# Designing a minibinder against a sigma factor region 4 protein

The target is the RNA polymerase sigma factor 70 region 4 type 2 domain-containing protein from Acidimicrobiia.

Target sequence: MQPQPKQFLVFEEFLAENEAGLRYSLIALFGPEDGRDATAQALLYGWEHWDRLGEMDNPAGYLYRVGQTWGRRNRRSSTSLQPVPVHHDPWVEPALPDALESLPEKQRVAVMLRHGADWSYERIAVFMGSSPAGVRKNVERALTRLRSVMEVNIES

Starting binder: MTVEQAFEFEKFIQKRLGSVSKSQKEFLLEILEKLFKQVPKKMSPEERIYFEKMKKNVYKSLKQ

Every structure and binding effect here is predicted by computation, and none has been measured.

1. What does E30Y do to the starting binder? Prediction: it is computed to be unfavorable. Glu30, on the binder's second helix, forms a salt bridge with target Arg36, which a neutral tyrosine cannot keep. The variant has no reliable binding pose, so the ring's contacts are unknown.

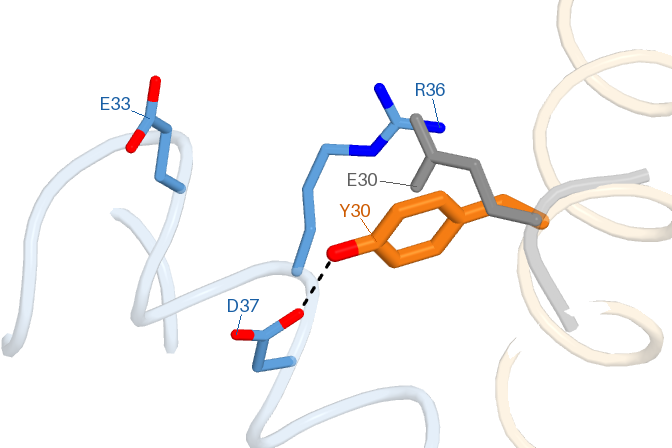
E30Y near target Glu33, Arg36 and Asp37, with the old side chain gray, the new one orange and target residues blue. Throughout, dashed lines are the polar contacts of just the one model drawn; only those that persist from model to model count as bonds in the text.

2. How does the starting binder take F9V/F12R/E30D? Prediction: a loss. On its first helix, Phe9 lies against target Leu44 and Trp47, and Phe12 against Phe11, Glu12, Leu15 and Trp47. Shrinking one ring and swapping the other for a charge may weaken this largely oily patch, while Asp30 has less reach toward target Arg36. With no dependable pose, the causes cannot be separated.

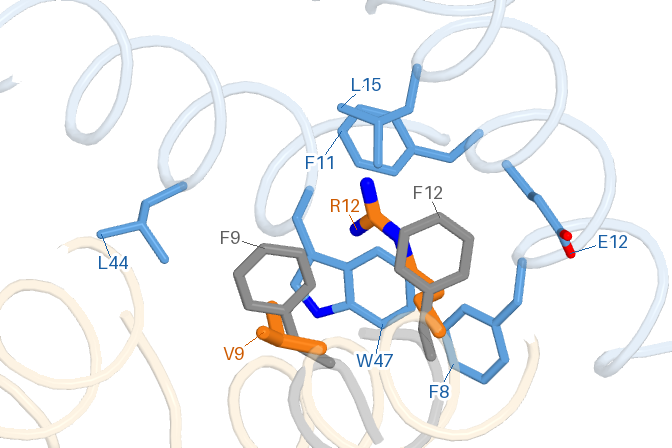
F9V/F12R laid onto the earlier pose, near target Phe11, Leu15, Leu44 and Trp47.

3. What about R16K/K53E/K56Y? Prediction: the combination is computed to be unfavorable. Binder Arg16 rests on target Leu15, whereas Lys53 and Lys56, on the third helix, have no lasting contact with the target. The variant's placement is uncertain, leaving it open whether the change at the interface or the two elsewhere are responsible.

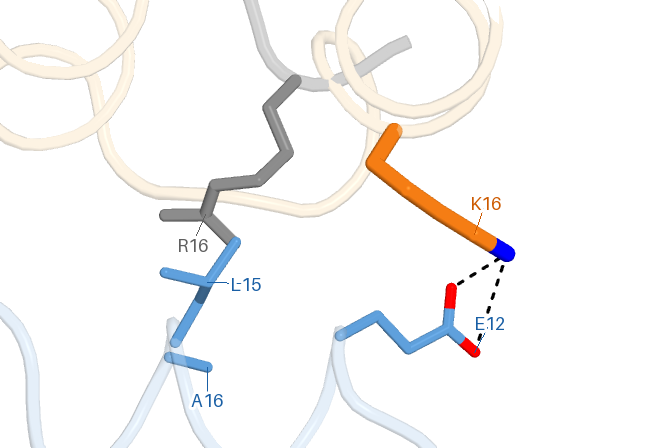
R16K beside target Glu12, Leu15 and Ala16.

4. How does Q5K/S21D/E30Y compare with the start? Prediction: a gain, making this the best design so far. Binder Gln5 only grazes target Trp47 and Glu48, but Lys5 packs against both and makes a backbone hydrogen bond with Trp47. Tyr30 trades the salt bridge for packing on target Arg36, Asp37 and Ala40, plus a hydrogen bond to Asp37. Asp21, in a binder loop, makes no steady contact. Since E30Y alone is a predicted loss, its companions evidently matter, perhaps because Lys5 steadies the pose. All three replacements carry forward.

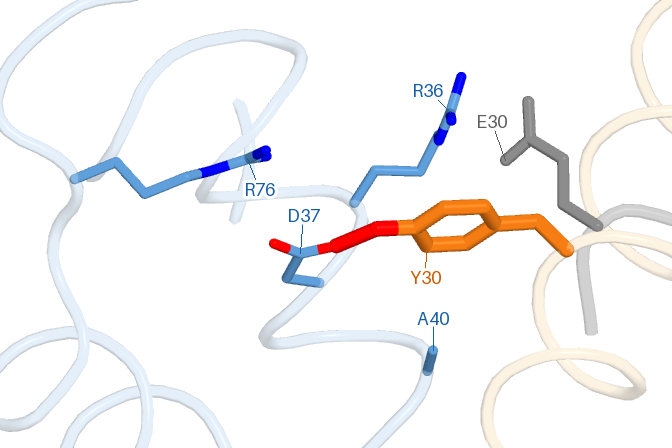
E30Y among target Arg36, Asp37, Ala40 and Arg76.

5. What happens when F12Y adds a hydroxyl to the binder's ring? Prediction: the replacement is computed to be unfavorable. In the best design so far, Phe12 touches target Phe8, Phe11, Glu12, Leu15 and Trp47. Tyr12 keeps only Glu12, suggesting that a polar tip fits poorly among these hydrophobic side chains.

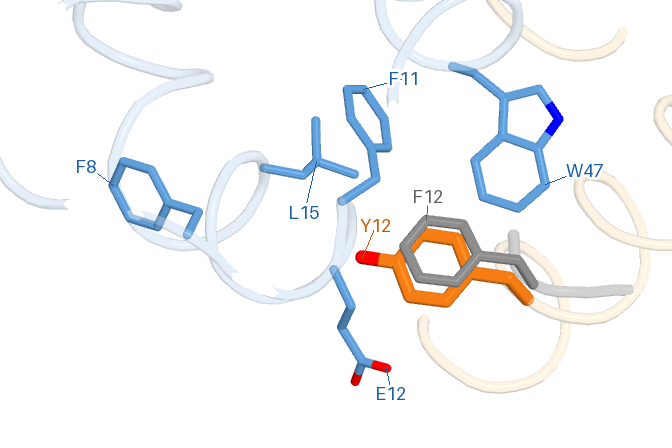
F12Y with target Phe8, Phe11, Glu12, Leu15 and Trp47.

6. Where does M1K/K5R/Y30E lead? Prediction: to a large loss. Binder Met1 packs against target Leu44, Trp47 and Glu48, Lys5 shares the last two, and Tyr30 covers Arg36, Asp37 and Ala40. The replacements disturb both regions at once, and no trustworthy pose emerges. That may explain the size of the loss, though it singles out none of them.

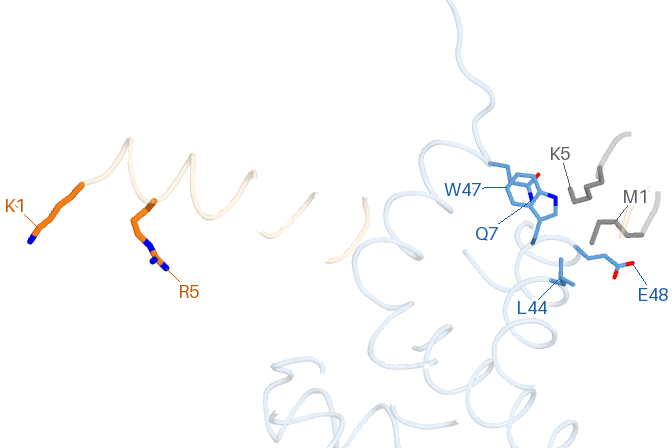
M1K/K5R laid onto the earlier pose, near target Gln7, Leu44, Trp47 and Glu48.

7. What is the effect of I31L/E47Q? Prediction: the pair is computed to be favorable and becomes part of the best design so far. Binder Ile31 touches target Ala40 and Leu44, and Leu31 adds Leu43, so leucine's different branching may suit this hydrophobic surface. Binder Arg16 meanwhile loses contact with target Glu12 and Leu15. Position 47, on the binder's third helix, has no steady contact before or after, but an indirect contribution remains possible.

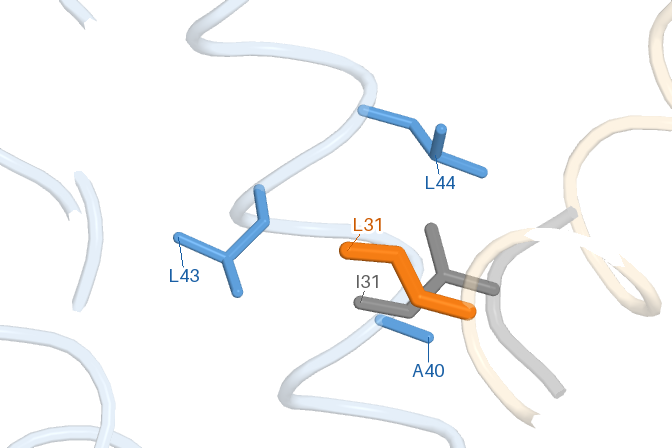
I31L next to target Ala40, Leu43 and Leu44.

8. How does the design respond to Q24S? Prediction: with a gain, so the replacement is kept. Gln24, on the binder's second helix, hydrogen-bonds to target Glu19, while Ser24 bonds to both Glu19 and Arg23. A hydroxyl can both donate and accept hydrogen bonds, and on a short side chain it seems well placed between these opposite charges.

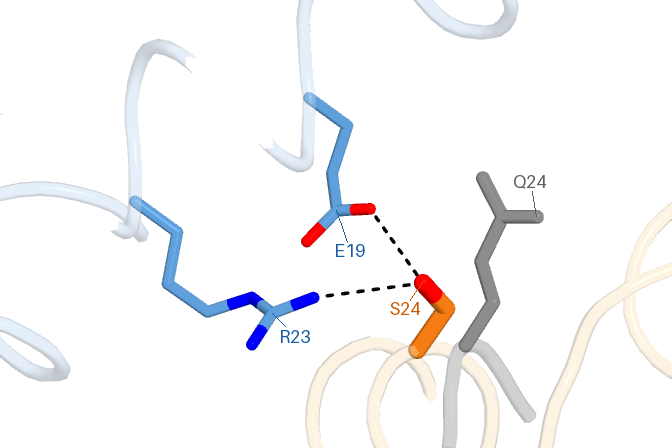
Q24S with target Glu19 and Arg23.

9. What comes of R16E/S24T? Prediction: a large loss. Binder Arg16 lies against target Leu15 and Ala16, and a glutamate there would bring negative charge near target Glu12. Threonine retains the hydroxyl of Ser24 but adds a methyl that might crowd target Glu19 and Arg23. Either could hurt, and the pose is too uncertain to decide.

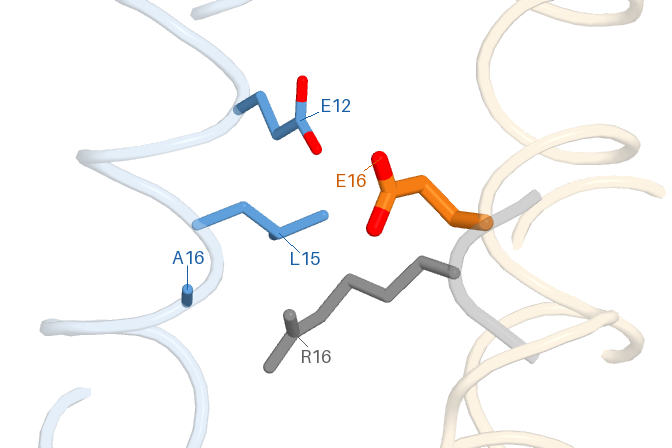
R16E near target Glu12, Leu15 and Ala16.

10. What if F9L/F12I makes two of the binder's aromatic residues aliphatic? Prediction: the change is computed to be strongly favorable, and both replacements are kept. Leu9 retains target Phe11 and Trp47 but gives up Leu44. Ile12 keeps target Glu12 and reaches Trp47 in place of Phe11 and Leu15. Binder Lys15 also gains a salt bridge with target Glu12. Smaller hydrophobic side chains may let the first helix settle more comfortably, though neither is tested alone.

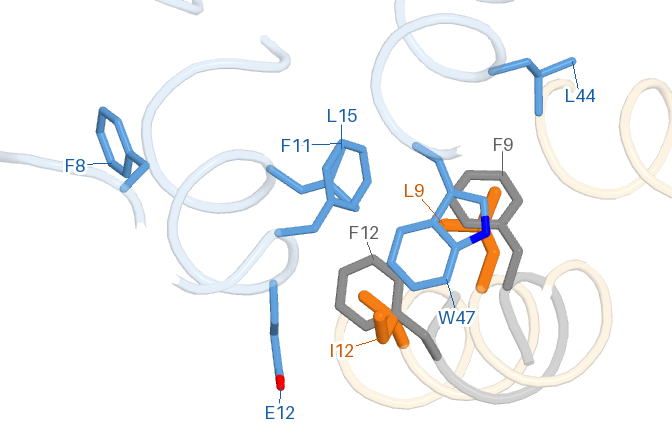
F9L/F12I among target Phe11, Glu12, Leu15, Leu44 and Trp47.

11. Does S23E make a difference? Prediction: essentially none, and the best design so far stands. Binder Ser23 only brushes target Arg23 and Tyr24. Glu23 packs against both, forming a salt bridge with the arginine and a hydrogen bond with the tyrosine. The cost of taking these polar groups out of water may cancel the benefit.

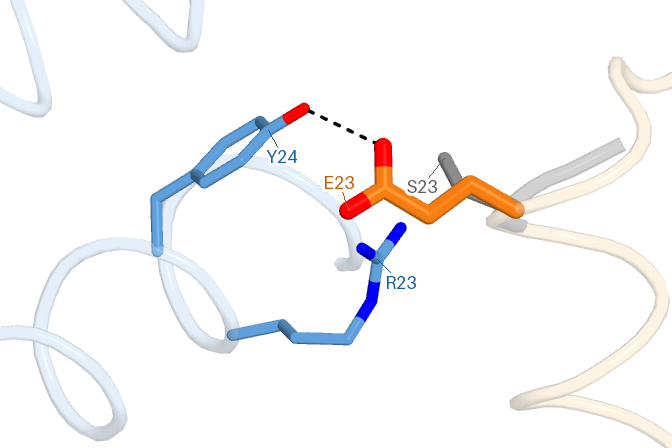
S23E beside target Arg23 and Tyr24.

12. How does S23E/L35A/Q38R fare? Prediction: it is computed to be about neutral and is not kept. This time binder Glu23 scarcely reaches target Arg23 and Tyr24. Ala35 still touches target Leu44, as Leu35 does. Binder Gln38 just skims target Gln41 and Leu44, whereas Arg38 hydrogen-bonds to the first, packs on the second and forms a salt bridge with Glu48. Tyr30 loses its packing on target Asp37, so small effects may offset each other.

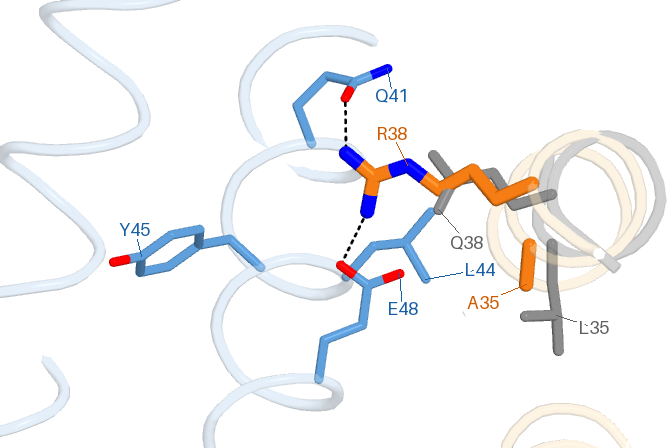
L35A/Q38R near target Gln41, Leu44, Tyr45 and Glu48.

13. And Q14L/S23E? Prediction: a loss. Binder Glu23 again bonds to target Arg23 and Tyr24, while position 14, on the first helix, has no steady target contact as glutamine or leucine. Because S23E alone is neutral, suspicion falls on Q14L, although the contacts do not explain why.

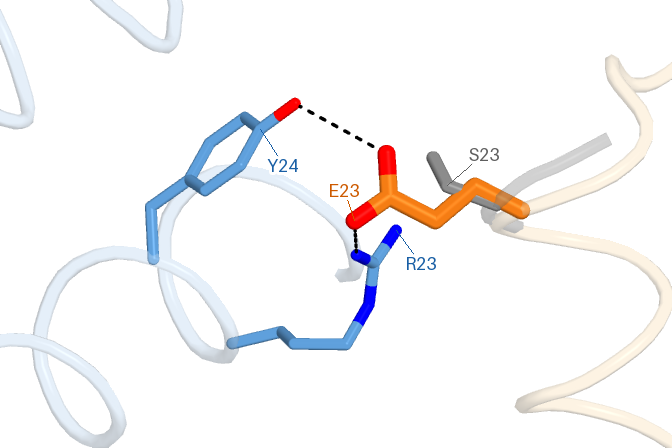
S23E with target Arg23 and Tyr24.

14. What does Q38R do on its own? Prediction: neither gain nor loss, so Gln38 stays. The longer, positive side chain at the end of the binder's second helix again hydrogen-bonds to target Gln41, lies on Leu44 and pairs with Glu48. Pinning down a flexible arginine may cost about as much as these contacts return.

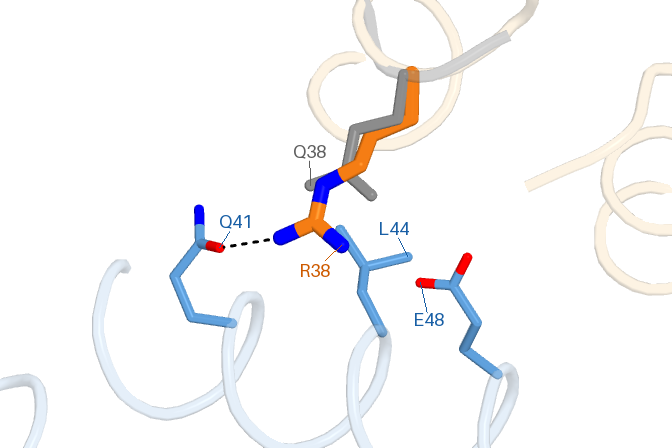
Q38R alongside target Gln41, Leu44 and Glu48.

15. What follows from L28R/Q38E? Prediction: the pair is computed to be strongly unfavorable. Binder Leu28 has only a glancing contact with target Leu15, but may help hold the binder's own helices together, a job ill suited to arginine. Glu38 could be repelled by target Glu48. Without a credible pose, both explanations are tentative.

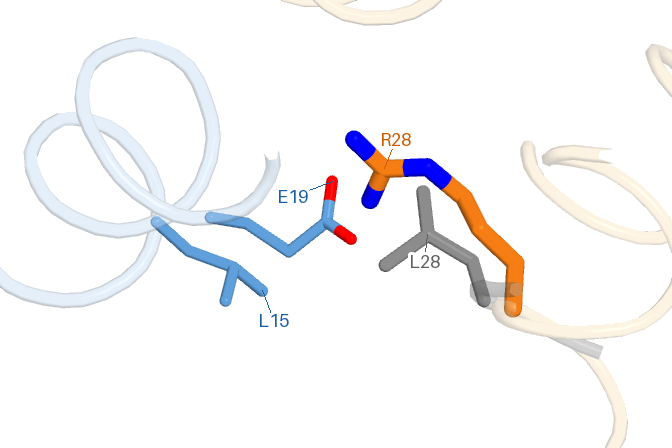
L28R near target Leu15 and Glu19.

16. How does L9S/K15R/S23D turn out? Prediction: a large loss, with no well-defined pose. Binder Leu9 packs against target Phe11 and Trp47, which a small polar serine would probably leave poorly covered. Arg15 preserves the charge that Lys15 offers target Glu12, and Asp23 replaces a serine only lightly engaged with target Arg23 and Tyr24. L9S is the likeliest cause, but is not isolated.

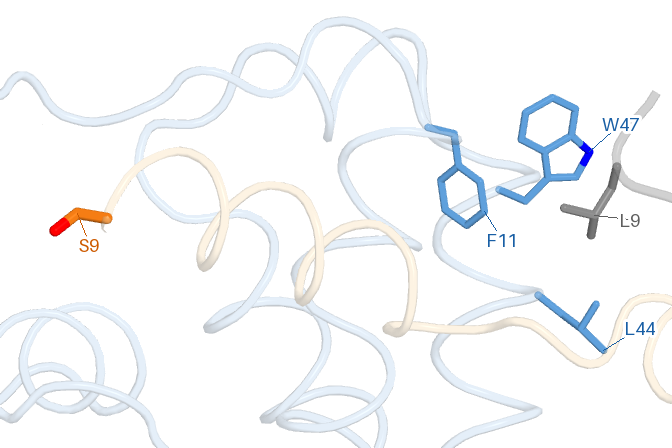
L9S laid onto the earlier pose, near target Phe11, Leu44 and Trp47.

17. What does L17I/Q38R bring? Prediction: no appreciable change, and neither replacement is kept. Binder position 17 has no persistent target contact as leucine or isoleucine. Arg38 repeats its contacts with target Gln41, Leu44 and Glu48, once more without a predicted benefit.

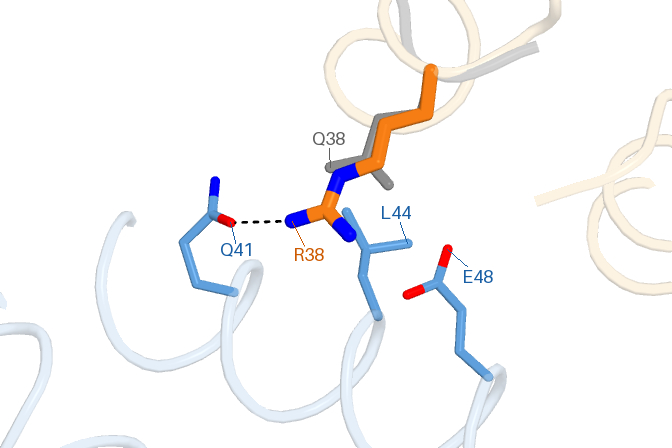
Q38R with target Gln41, Leu44 and Glu48.

18. What happens with M1K alone? Prediction: it is computed to be unfavorable. Met1, at the binder's N-terminus, packs against target Trp47 and Glu48, while Lys1 holds on to neither. Despite the nearby negative charge, this spot appears to prefer methionine's nonpolar side chain.

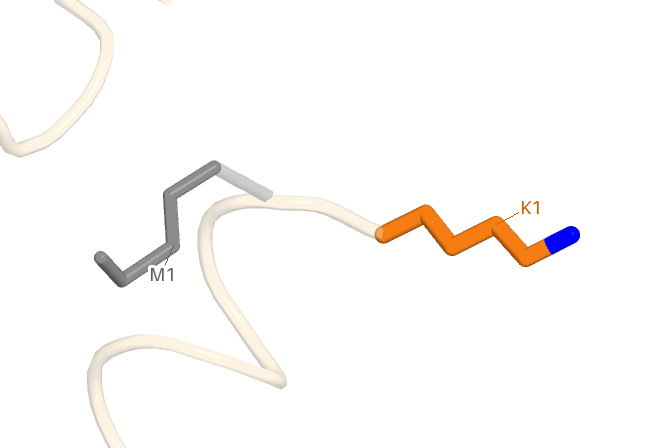
M1K, with the old binder laid onto the new pose and no target residue close enough to draw.

19. How does M1K/E8L compare with the best design so far? Prediction: a loss. Binder Lys1 again has no lasting target contact. Leu8 packs against target Trp47, as Glu8 already does, and binder Lys5 adds a hydrogen bond to the backbone of target Glu48. These apparently fail to make up for losing the methionine.

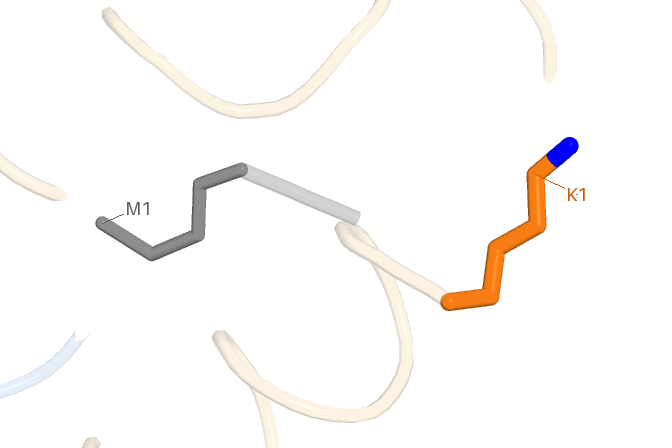
M1K, shown by laying the old binder onto the new pose, with no target residue within drawing range.

The best design overall is design 10, which carries Q5K/F9L/F12I/S21D/Q24S/E30Y/I31L/E47Q. It is a large predicted gain over the start, and its interface is modelled with confidence.

Final binder: MTVEKAFELEKIIQKRLGSVDKSSKEFLLYLLEKLFKQVPKKMSPEQRIYFEKMKKNVYKSLKQ

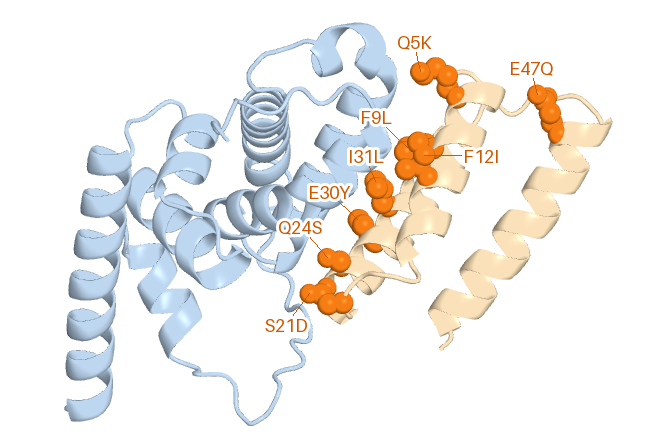
The final complex, with the target pale blue, the binder pale orange and side chains that differ from the start as orange spheres.

What does this target want from a binder? The predictions favor covering target Trp47 and its neighbors with the binder's N-terminal region: methionine at 1, the long side chains of Lys5 and Glu8, and medium-sized aliphatic residues at 9 and 12. Further along, Lys15 supplies a positive partner for target Glu12, and Arg16 rests on target Ala16.

On the binder's second helix, they favor a small hydroxyl at 24 between target Glu19 and Arg23. Phe27, never varied, spans target Glu19, Arg23, Arg36, Thr39, Ala40 and Leu43. Leu31 and Leu35 continue the hydrophobic contact to target Leu44, although alanine at 35 is tolerated in one combination. Tyrosine at 30 suits target Arg36, Asp37 and Ala40, but appears in a predicted gain only alongside Q5K/S21D.

The predictions argue most directly against lysine at binder position 1 and tyrosine at 12. They also caution against serine at 9, arginine at 12 or 28, and glutamate at 16 or 38, though these are tested only in combinations. Extra salt bridges from 23 or 38 bring no predicted gain, so a design with more contacts is not necessarily a better one.